# Fitting a minibinder to a Clostridium Se/S carrier-like protein

The binder covers a surface formed by one face of a helix, the neighboring strands and several loop residues. This surface belongs to a putative Se/S carrier protein-like domain-containing protein from Clostridium, and the sequence shown may be a single domain of it.

Target sequence: MTQYYVLVFKNTLDSIKAEKFLKENSINMTIMPTPTGITQSCGISIKVNPDDINKIKELITENKLTAKAIFGREQSAYRRIYNNEE

Starting minibinder, 91 residues: MSKLTKEMIEDLEEIISDPIYSKKAKKEARKLLKDLKSGKEAEKLENYHNKVLKEIKAYGELPKYAIKYVRKFIVAKYMELLNPGAYDDNP

A model of the two together, with the target as the first chain:
């Protein structure tokens, strides 16, 4: 069972825009450091509730939200469920 | 000026020089940079930084490599606080 999802960004600008947009859409979110197992140049990530993941995928499809990747937190590991660069 | 303020000046310089930022965002960054160098706004920005950093740390450990990213993120948020929509325009 996925406990939460983590949005990962390639740069600070994308993370700022994402935070603002998620708040405007009333999506509960928390800023967190990018988890160590996710080796990326940008160290800021956004944690979201599992119930919101379908809405977030919809926003990405509509080009309203940009993320490099999305990971699901399972008990002891992160599993990638979306990658913008593949 | 404090070490923290010097570091945030460096973050603003990175924003100003980075082509992903709009002309409007860079204008706001230069304005804040000028204020910080003259001693203006530094206390407000540092208080804001410490508040947001404390909130972020409440949700998890902050590894050393993430400190710069969090600081740059906070500086960028402060710029939007001063001018809402600084990042929304795409010239």
């Amino acid at each position: 069972m996925t406990q939460y999802y983590v949005l990962v960004f390639k740069n600070t600008l994308d993370s700022i825009k994402a935070e603002k947009f998620l708040k405007e859409n009333s999506i509960n979110m928390t800023i967190m450091p990018t988890p160590t197992g996710i080796t990326q140049s940008c160290g800021i990530s956004i944690k979201v509730n599992p119930d919101d993941i379908n809405k977030i995928k919809e926003l990405i499809t509509e080009n309203k939200l940009t993320a490099k990747a999305i990971f699901g937190r399972e008990q002891s590991a992160y599993r990638r469920i979306y990658n913008n660069e593949e | 000026m404090s070490k923290l303020t010097k570091e945030m000046i460096e973050d603003l310089e990175e924003i100003i020089s980075d082509p992903i930022y709009s002309k409007k965002a860079k204008k706001e960054a230069r304005k804040l940079l000028k204020d910080l160098k003259s001693g203006k706004e530094a206390e407000k920005l540092e208080n804001y930084h410490n508040k947001v950093l404390k909130e972020i740390k409440a949700y998890g450990e902050l590894p050393k490599y993430a400190i710069k990213y969090v600081r740059k993120f906070i500086v960028a948020k402060y710029m939007e606080l001063l001018n809402p929509g600084a990042y929304d325009d795409n010239p």

On the target, L13 and I16 of the helix and I31, P33 and I44 of the strands offer nonpolar surface. The same helix carries charged K17, E19 and K20, and a loop contributes C42 and G43. The binder meets these mainly with its fourth helix, helped by its third helix and loops.

Each round makes one replacement in the working design, the best variant so far. All structures and binding effects here are computed, and only experiments could confirm them.

## Along the target helix

Round 1 makes E80L in the binder's fourth helix, where the glutamate lies against target K20 and forms a salt bridge with it. Predicted binding is greatly improved. Leucine still touches K20, without the charge pair. Lysine has a long hydrocarbon stem and target I16 is nearby, so a medium-sized nonpolar side chain probably suits this spot. E80L is carried forward.

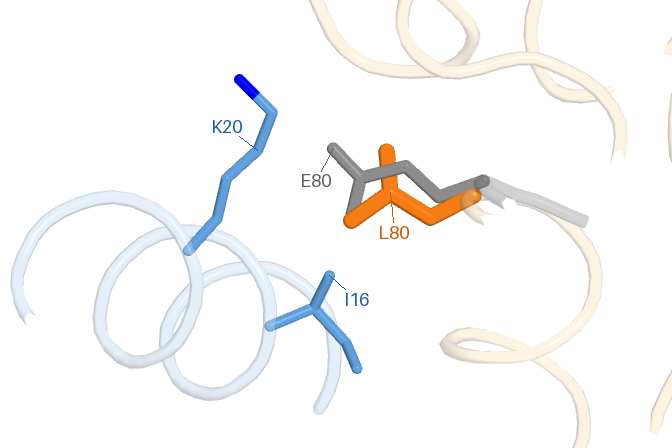
E80L beside target I16 and K20, with the old side chain in gray, the new one in orange and target residues in blue. Dashes in these pictures mark polar contacts in a single prediction; the text follows the consensus of the predictions, so the two can differ.

Round 2 tries A76F, one turn earlier, where alanine rests against target I16. Computed binding goes down, and A76 stays. The ring reaches target T12 as well as I16, and binder Y59 gains target M32, but binder I20 leaves target N11 and binder Y87 leaves I16. The added bulk may push its neighbors out of place.

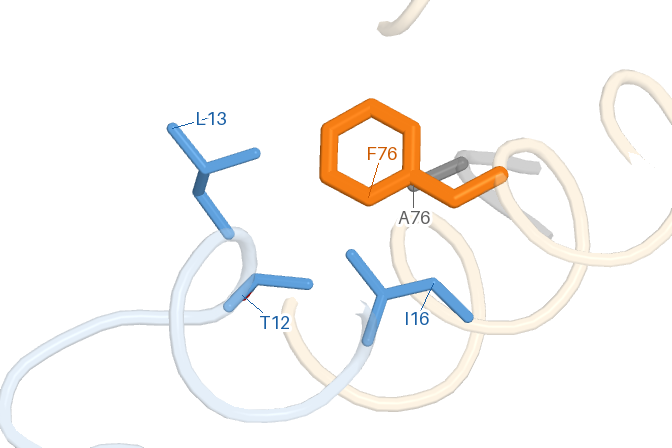
A76F with target T12, L13 and I16.

In round 3, Y21L replaces a binder loop tyrosine that leans on target L13. This is predicted to diminish binding sharply, so the tyrosine is kept. The variant cannot be placed reliably on the target, which leaves no trustworthy contacts to explain the loss.

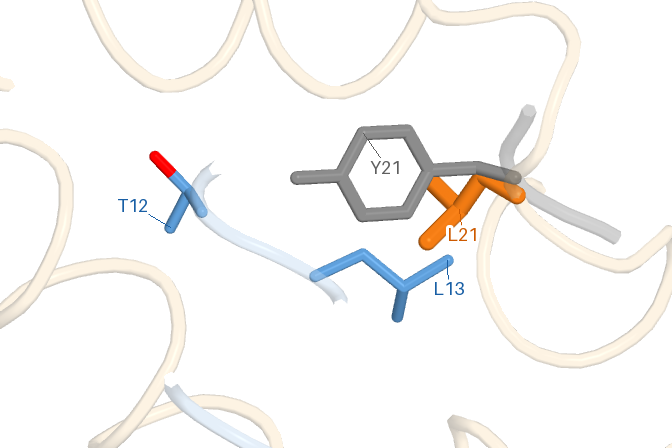
Y21L laid onto the earlier design's pose, near target T12 and L13.

## The strands and their neighboring loops

Round 4 introduces A66L at a fourth-helix alanine that only grazes target P33 and G43. Predicted binding is much reduced, and the replacement is dropped. Leucine meets both residues more fully, and binder Y59 reaches target M32. However, binder Y65 loses its hydrogen bond to the target T34 backbone, and binder K72 loses target T12. There may be too little room for leucine without shifting the helix.

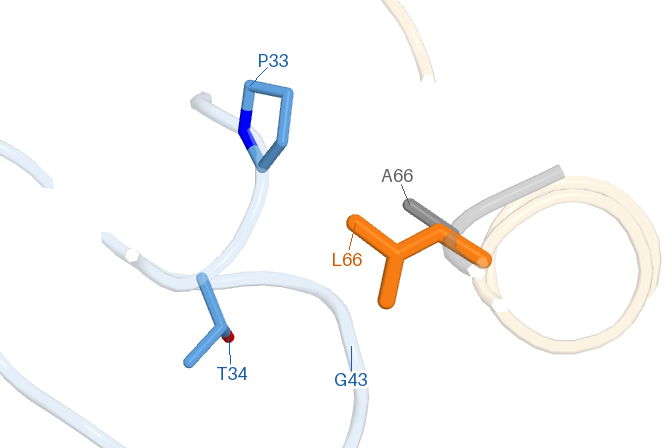
A66L with target P33, T34 and G43.

Round 5 makes Y69D, where the binder's tyrosine covers target C42 and G43. Computed binding goes up. Aspartate keeps those contacts and hydrogen bonds to the G43 backbone, while binder Y65 settles against target T34 and hydrogen bonds to the backbone and side chain of target T36. Loops often expose backbone NH groups, and a short acceptor may exploit one while letting the helix seat better. Y69D joins the working design.

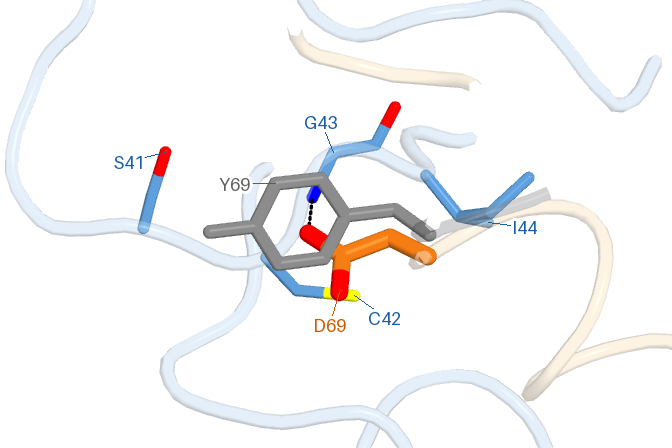
Y69D with target S41, C42, G43 and I44.

Round 6 tests Y59Q in the binder's third helix, where tyrosine touches target T30. The replacement is predicted to boost binding and is carried forward. Glutamine retains T30, adds target M32 and hydrogen bonds to target K47. Binder P63 moves from target P33 to T36, and binder Y65 gives up target T34. A flexible amide able to reach the lysine plausibly outweighs those losses.

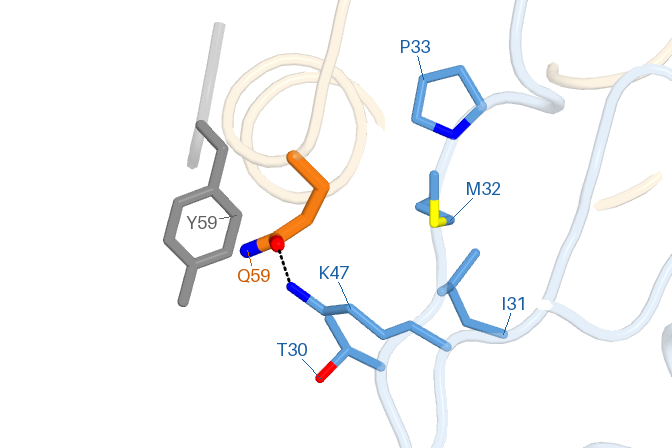
Y59Q among target T30, I31, M32, P33 and K47.

## Where the fourth helix meets the target

Round 7 returns to the binder alanine facing target I16, with A76Y. Computed binding falls steeply, and alanine remains. Tyrosine still touches I16, but binder K77 and L80 no longer do, and binder I20 loses target N11. Together with A76F, this suggests that a large ring here keeps surrounding side chains from the target.

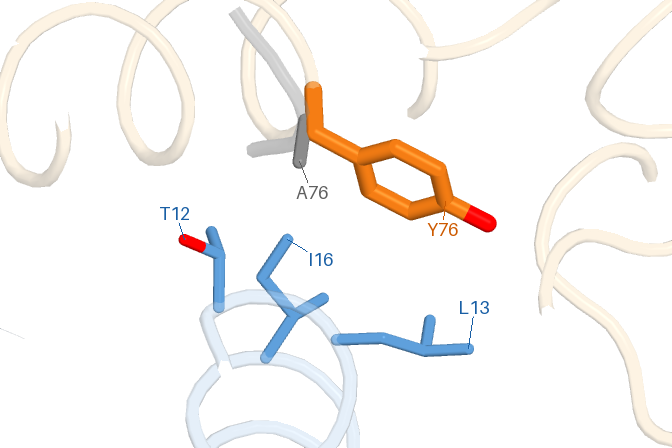
A76Y with target T12, L13 and I16.

Round 8 makes D69F, replacing the aspartate that contacts target C42 and hydrogen bonds to the G43 backbone. Predicted binding is greatly reduced, so D69 stays. The binder adopts a different pose, with the ring against target S15, I16, E19, I31 and I44. Tyrosine occupied this position in the original pose, so size alone is an unlikely explanation; the absence of any polar group may matter.

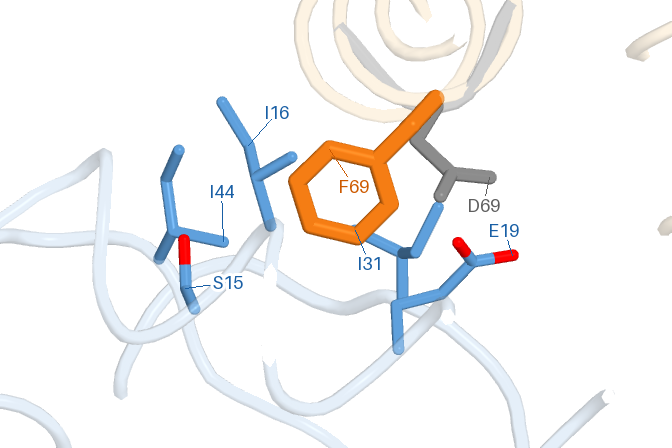
D69F with target S15, I16, E19, I31 and I44, the old binder laid onto the new pose.

In round 9, D69T puts a small, neutral, polar side chain in place of that same aspartate beside target C42 and G43. It is predicted to diminish binding severely and is set aside. The pose changes again, with threonine touching and hydrogen bonding to target E19. Polarity alone seems insufficient, and the loop may favor aspartate's particular reach and geometry.

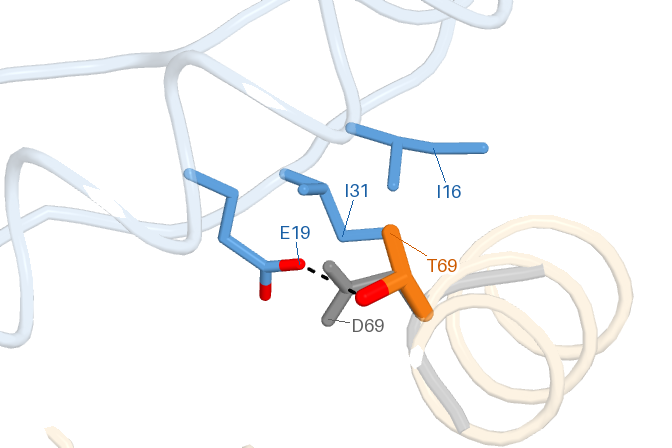
D69T with target I16, E19 and I31, the old binder laid onto the new pose.

## The nonpolar patch and its rim

Round 10 tries Y21W at the binder tyrosine beside target L13. Computed binding drops a long way, leaving Y21 in place. Tryptophan contacts both T12 and L13 of the target, but binder Y87 loses target L13 and K17, and binder P63 loses target T36. Since leucine also fares poorly, tyrosine's shape or hydroxyl probably matters more than hydrophobic bulk.

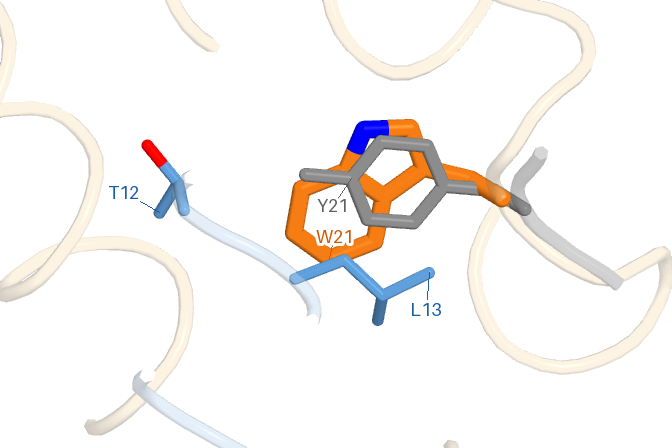
Y21W with target T12 and L13.

Round 11 makes F73V, where the binder's ring nestles among target S15, I16, I31 and I44. Predicted binding is strongly reduced, and F73 is retained. Valine reaches only target T12 and I44. Binder A66 and K77 pick up target G43 and I31, respectively, but binder K77 and L80 lose I16, and binder P63 loses target T36. Valine appears too short to bridge the target's helix and strands.

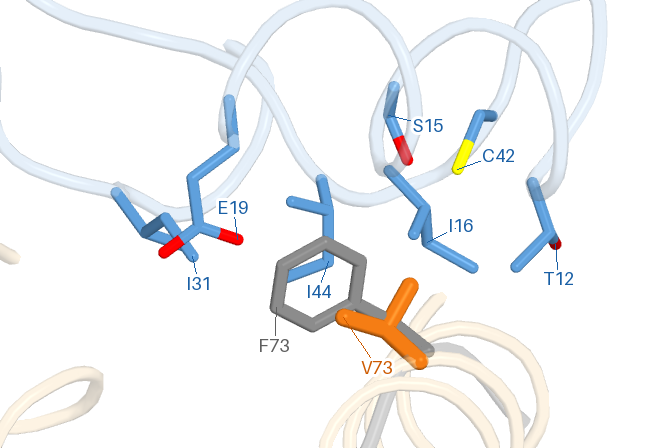
F73V amid target T12, S15, I16, E19, I31, C42 and I44.

Round 12 places E61F in a binder loop, where glutamate just brushes target P33 and T36. Predicted binding is essentially unchanged, and the working design keeps E61. Phenylalanine makes firmer contact with T36, but leaning on a small polar residue at the rim may bury too little surface to help.

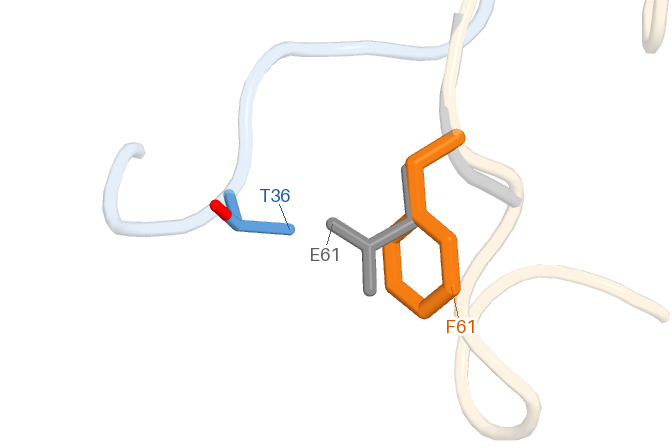
E61F beside target T36.

In round 13, F73H exchanges the ring among target S15, I16, I31 and I44 for a smaller, polar one. Computed binding goes down, so phenylalanine stays. Histidine hydrogen bonds to target S15 and E19 and still contacts S15, I16 and I44, but misses I31; binder P63 also loses target T36. The new bonds probably fail to repay the cost of burying a polar ring, though its greater reach may explain the milder loss than with valine.

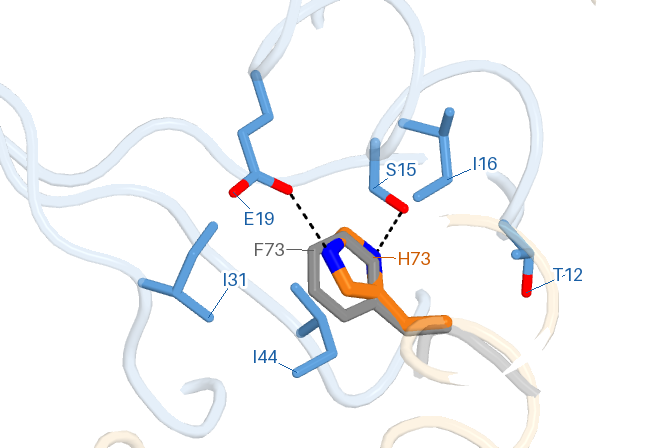
F73H amid target T12, S15, I16, E19, I31 and I44.

## The binder's tail and the target's lysines

Round 14 makes Y87W in the binder's tail, where tyrosine lies across target L13, I16 and K17. This is predicted to diminish binding and is not kept. Tryptophan holds L13 and I16 but loses K17, and binder I20 leaves target N11. The wider ring may fit this stretch of helix less closely.

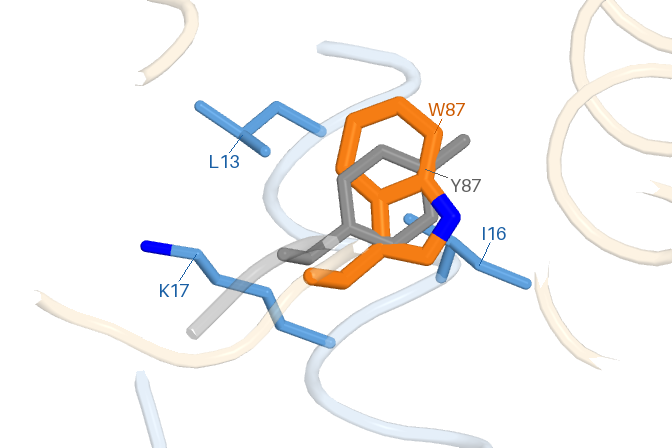
Y87W with target L13, I16 and K17.

Round 15 tries Y87Q at the same tyrosine spanning target L13, I16 and K17. Predicted binding is reduced, and Y87 remains. Glutamine keeps L13 and K17, and the backbone of binder P84 gains a hydrogen bond to target K20. Yet binder positions 77, 80 and 87 all lose I16, and binder I20 loses target N11. Tyrosine seems to cover the patch better than either alternative.

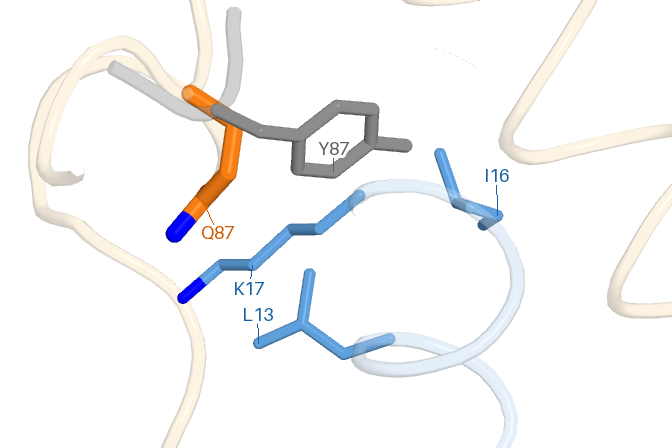
Y87Q with target L13, I16 and K17.

Round 16 introduces L80F, where the working design's leucine touches target I16 and K20. Computed binding goes down sharply, so leucine stays. The ring contacts I16 but not K20, while binder K77 loses I16 and binder Y87 loses target K17. Given the glutamate result, this site likely favors a nonpolar group that is also compact enough to fit.

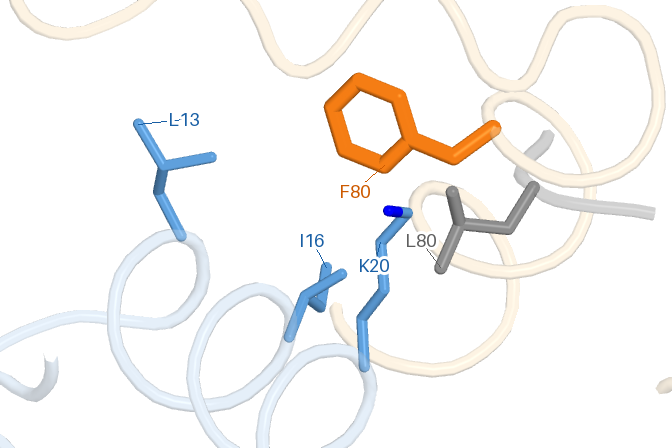
L80F with target L13, I16 and K20.

Round 17 makes G85S at a binder tail glycine with no lasting target contact. Predicted binding is about the same, and glycine is retained. Serine also finds no consistent partner, which fits a position outside the interface.

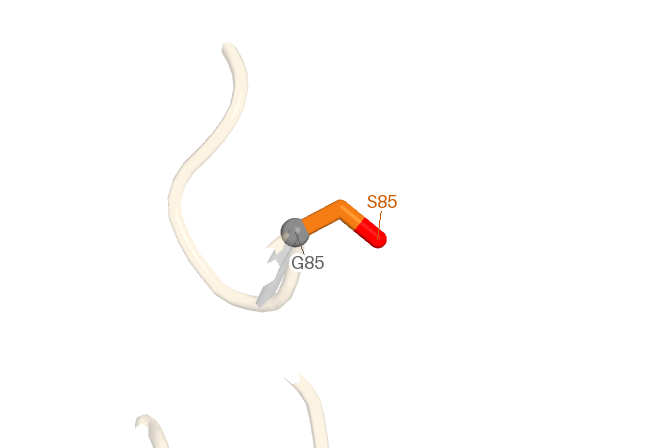
G85S, with no target residue near enough to be drawn.

## The interface as a whole

The best design overall is the one from round 6, combining E80L, Y69D and Y59Q. Its predicted binding is greatly improved over the start, and its interface is modelled with confidence.

Final sequence: MSKLTKEMIEDLEEIISDPIYSKKAKKEARKLLKDLKSGKEAEKLENYHNKVLKEIKAQGELPKYAIKDVRKFIVAKYMLLLNPGAYDDNP

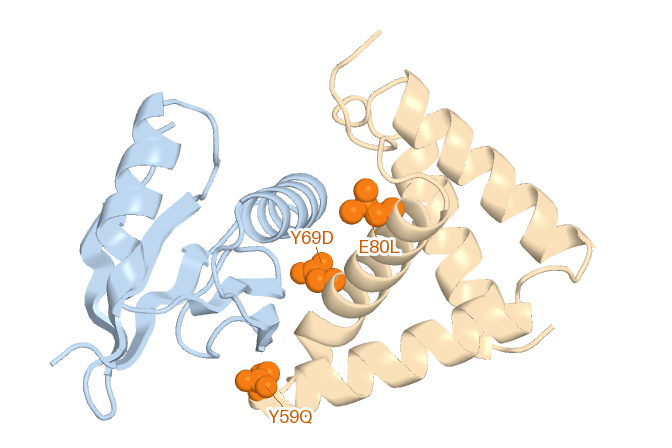
The final complex, with the target in pale blue, the binder in pale orange and side chains that differ from the start as orange spheres.

The predictions favor a closely fitted nonpolar center. Binder F73 bridges target I16, I31 and I44, while a small alanine at binder position 76 and a leucine at 80 share I16. Tyrosines at binder positions 21 and 87 cover target L13 and outperform both the smaller and the larger alternatives tried. Binder I56 and V70 add nonpolar contacts and binder K77 pairs with target E19, though no replacement tests these positions.

Toward the edges, the predictions favor well-placed polar groups: aspartate at binder position 69 for the target G43 backbone, and glutamine at 59 for target K47. They disfavor extra bulk at binder positions 66 and 76, phenylalanine at 80, a smaller or polar side chain at 73, and phenylalanine or threonine at 69. On this surface, an added contact is expected to help only if the surrounding fit largely survives.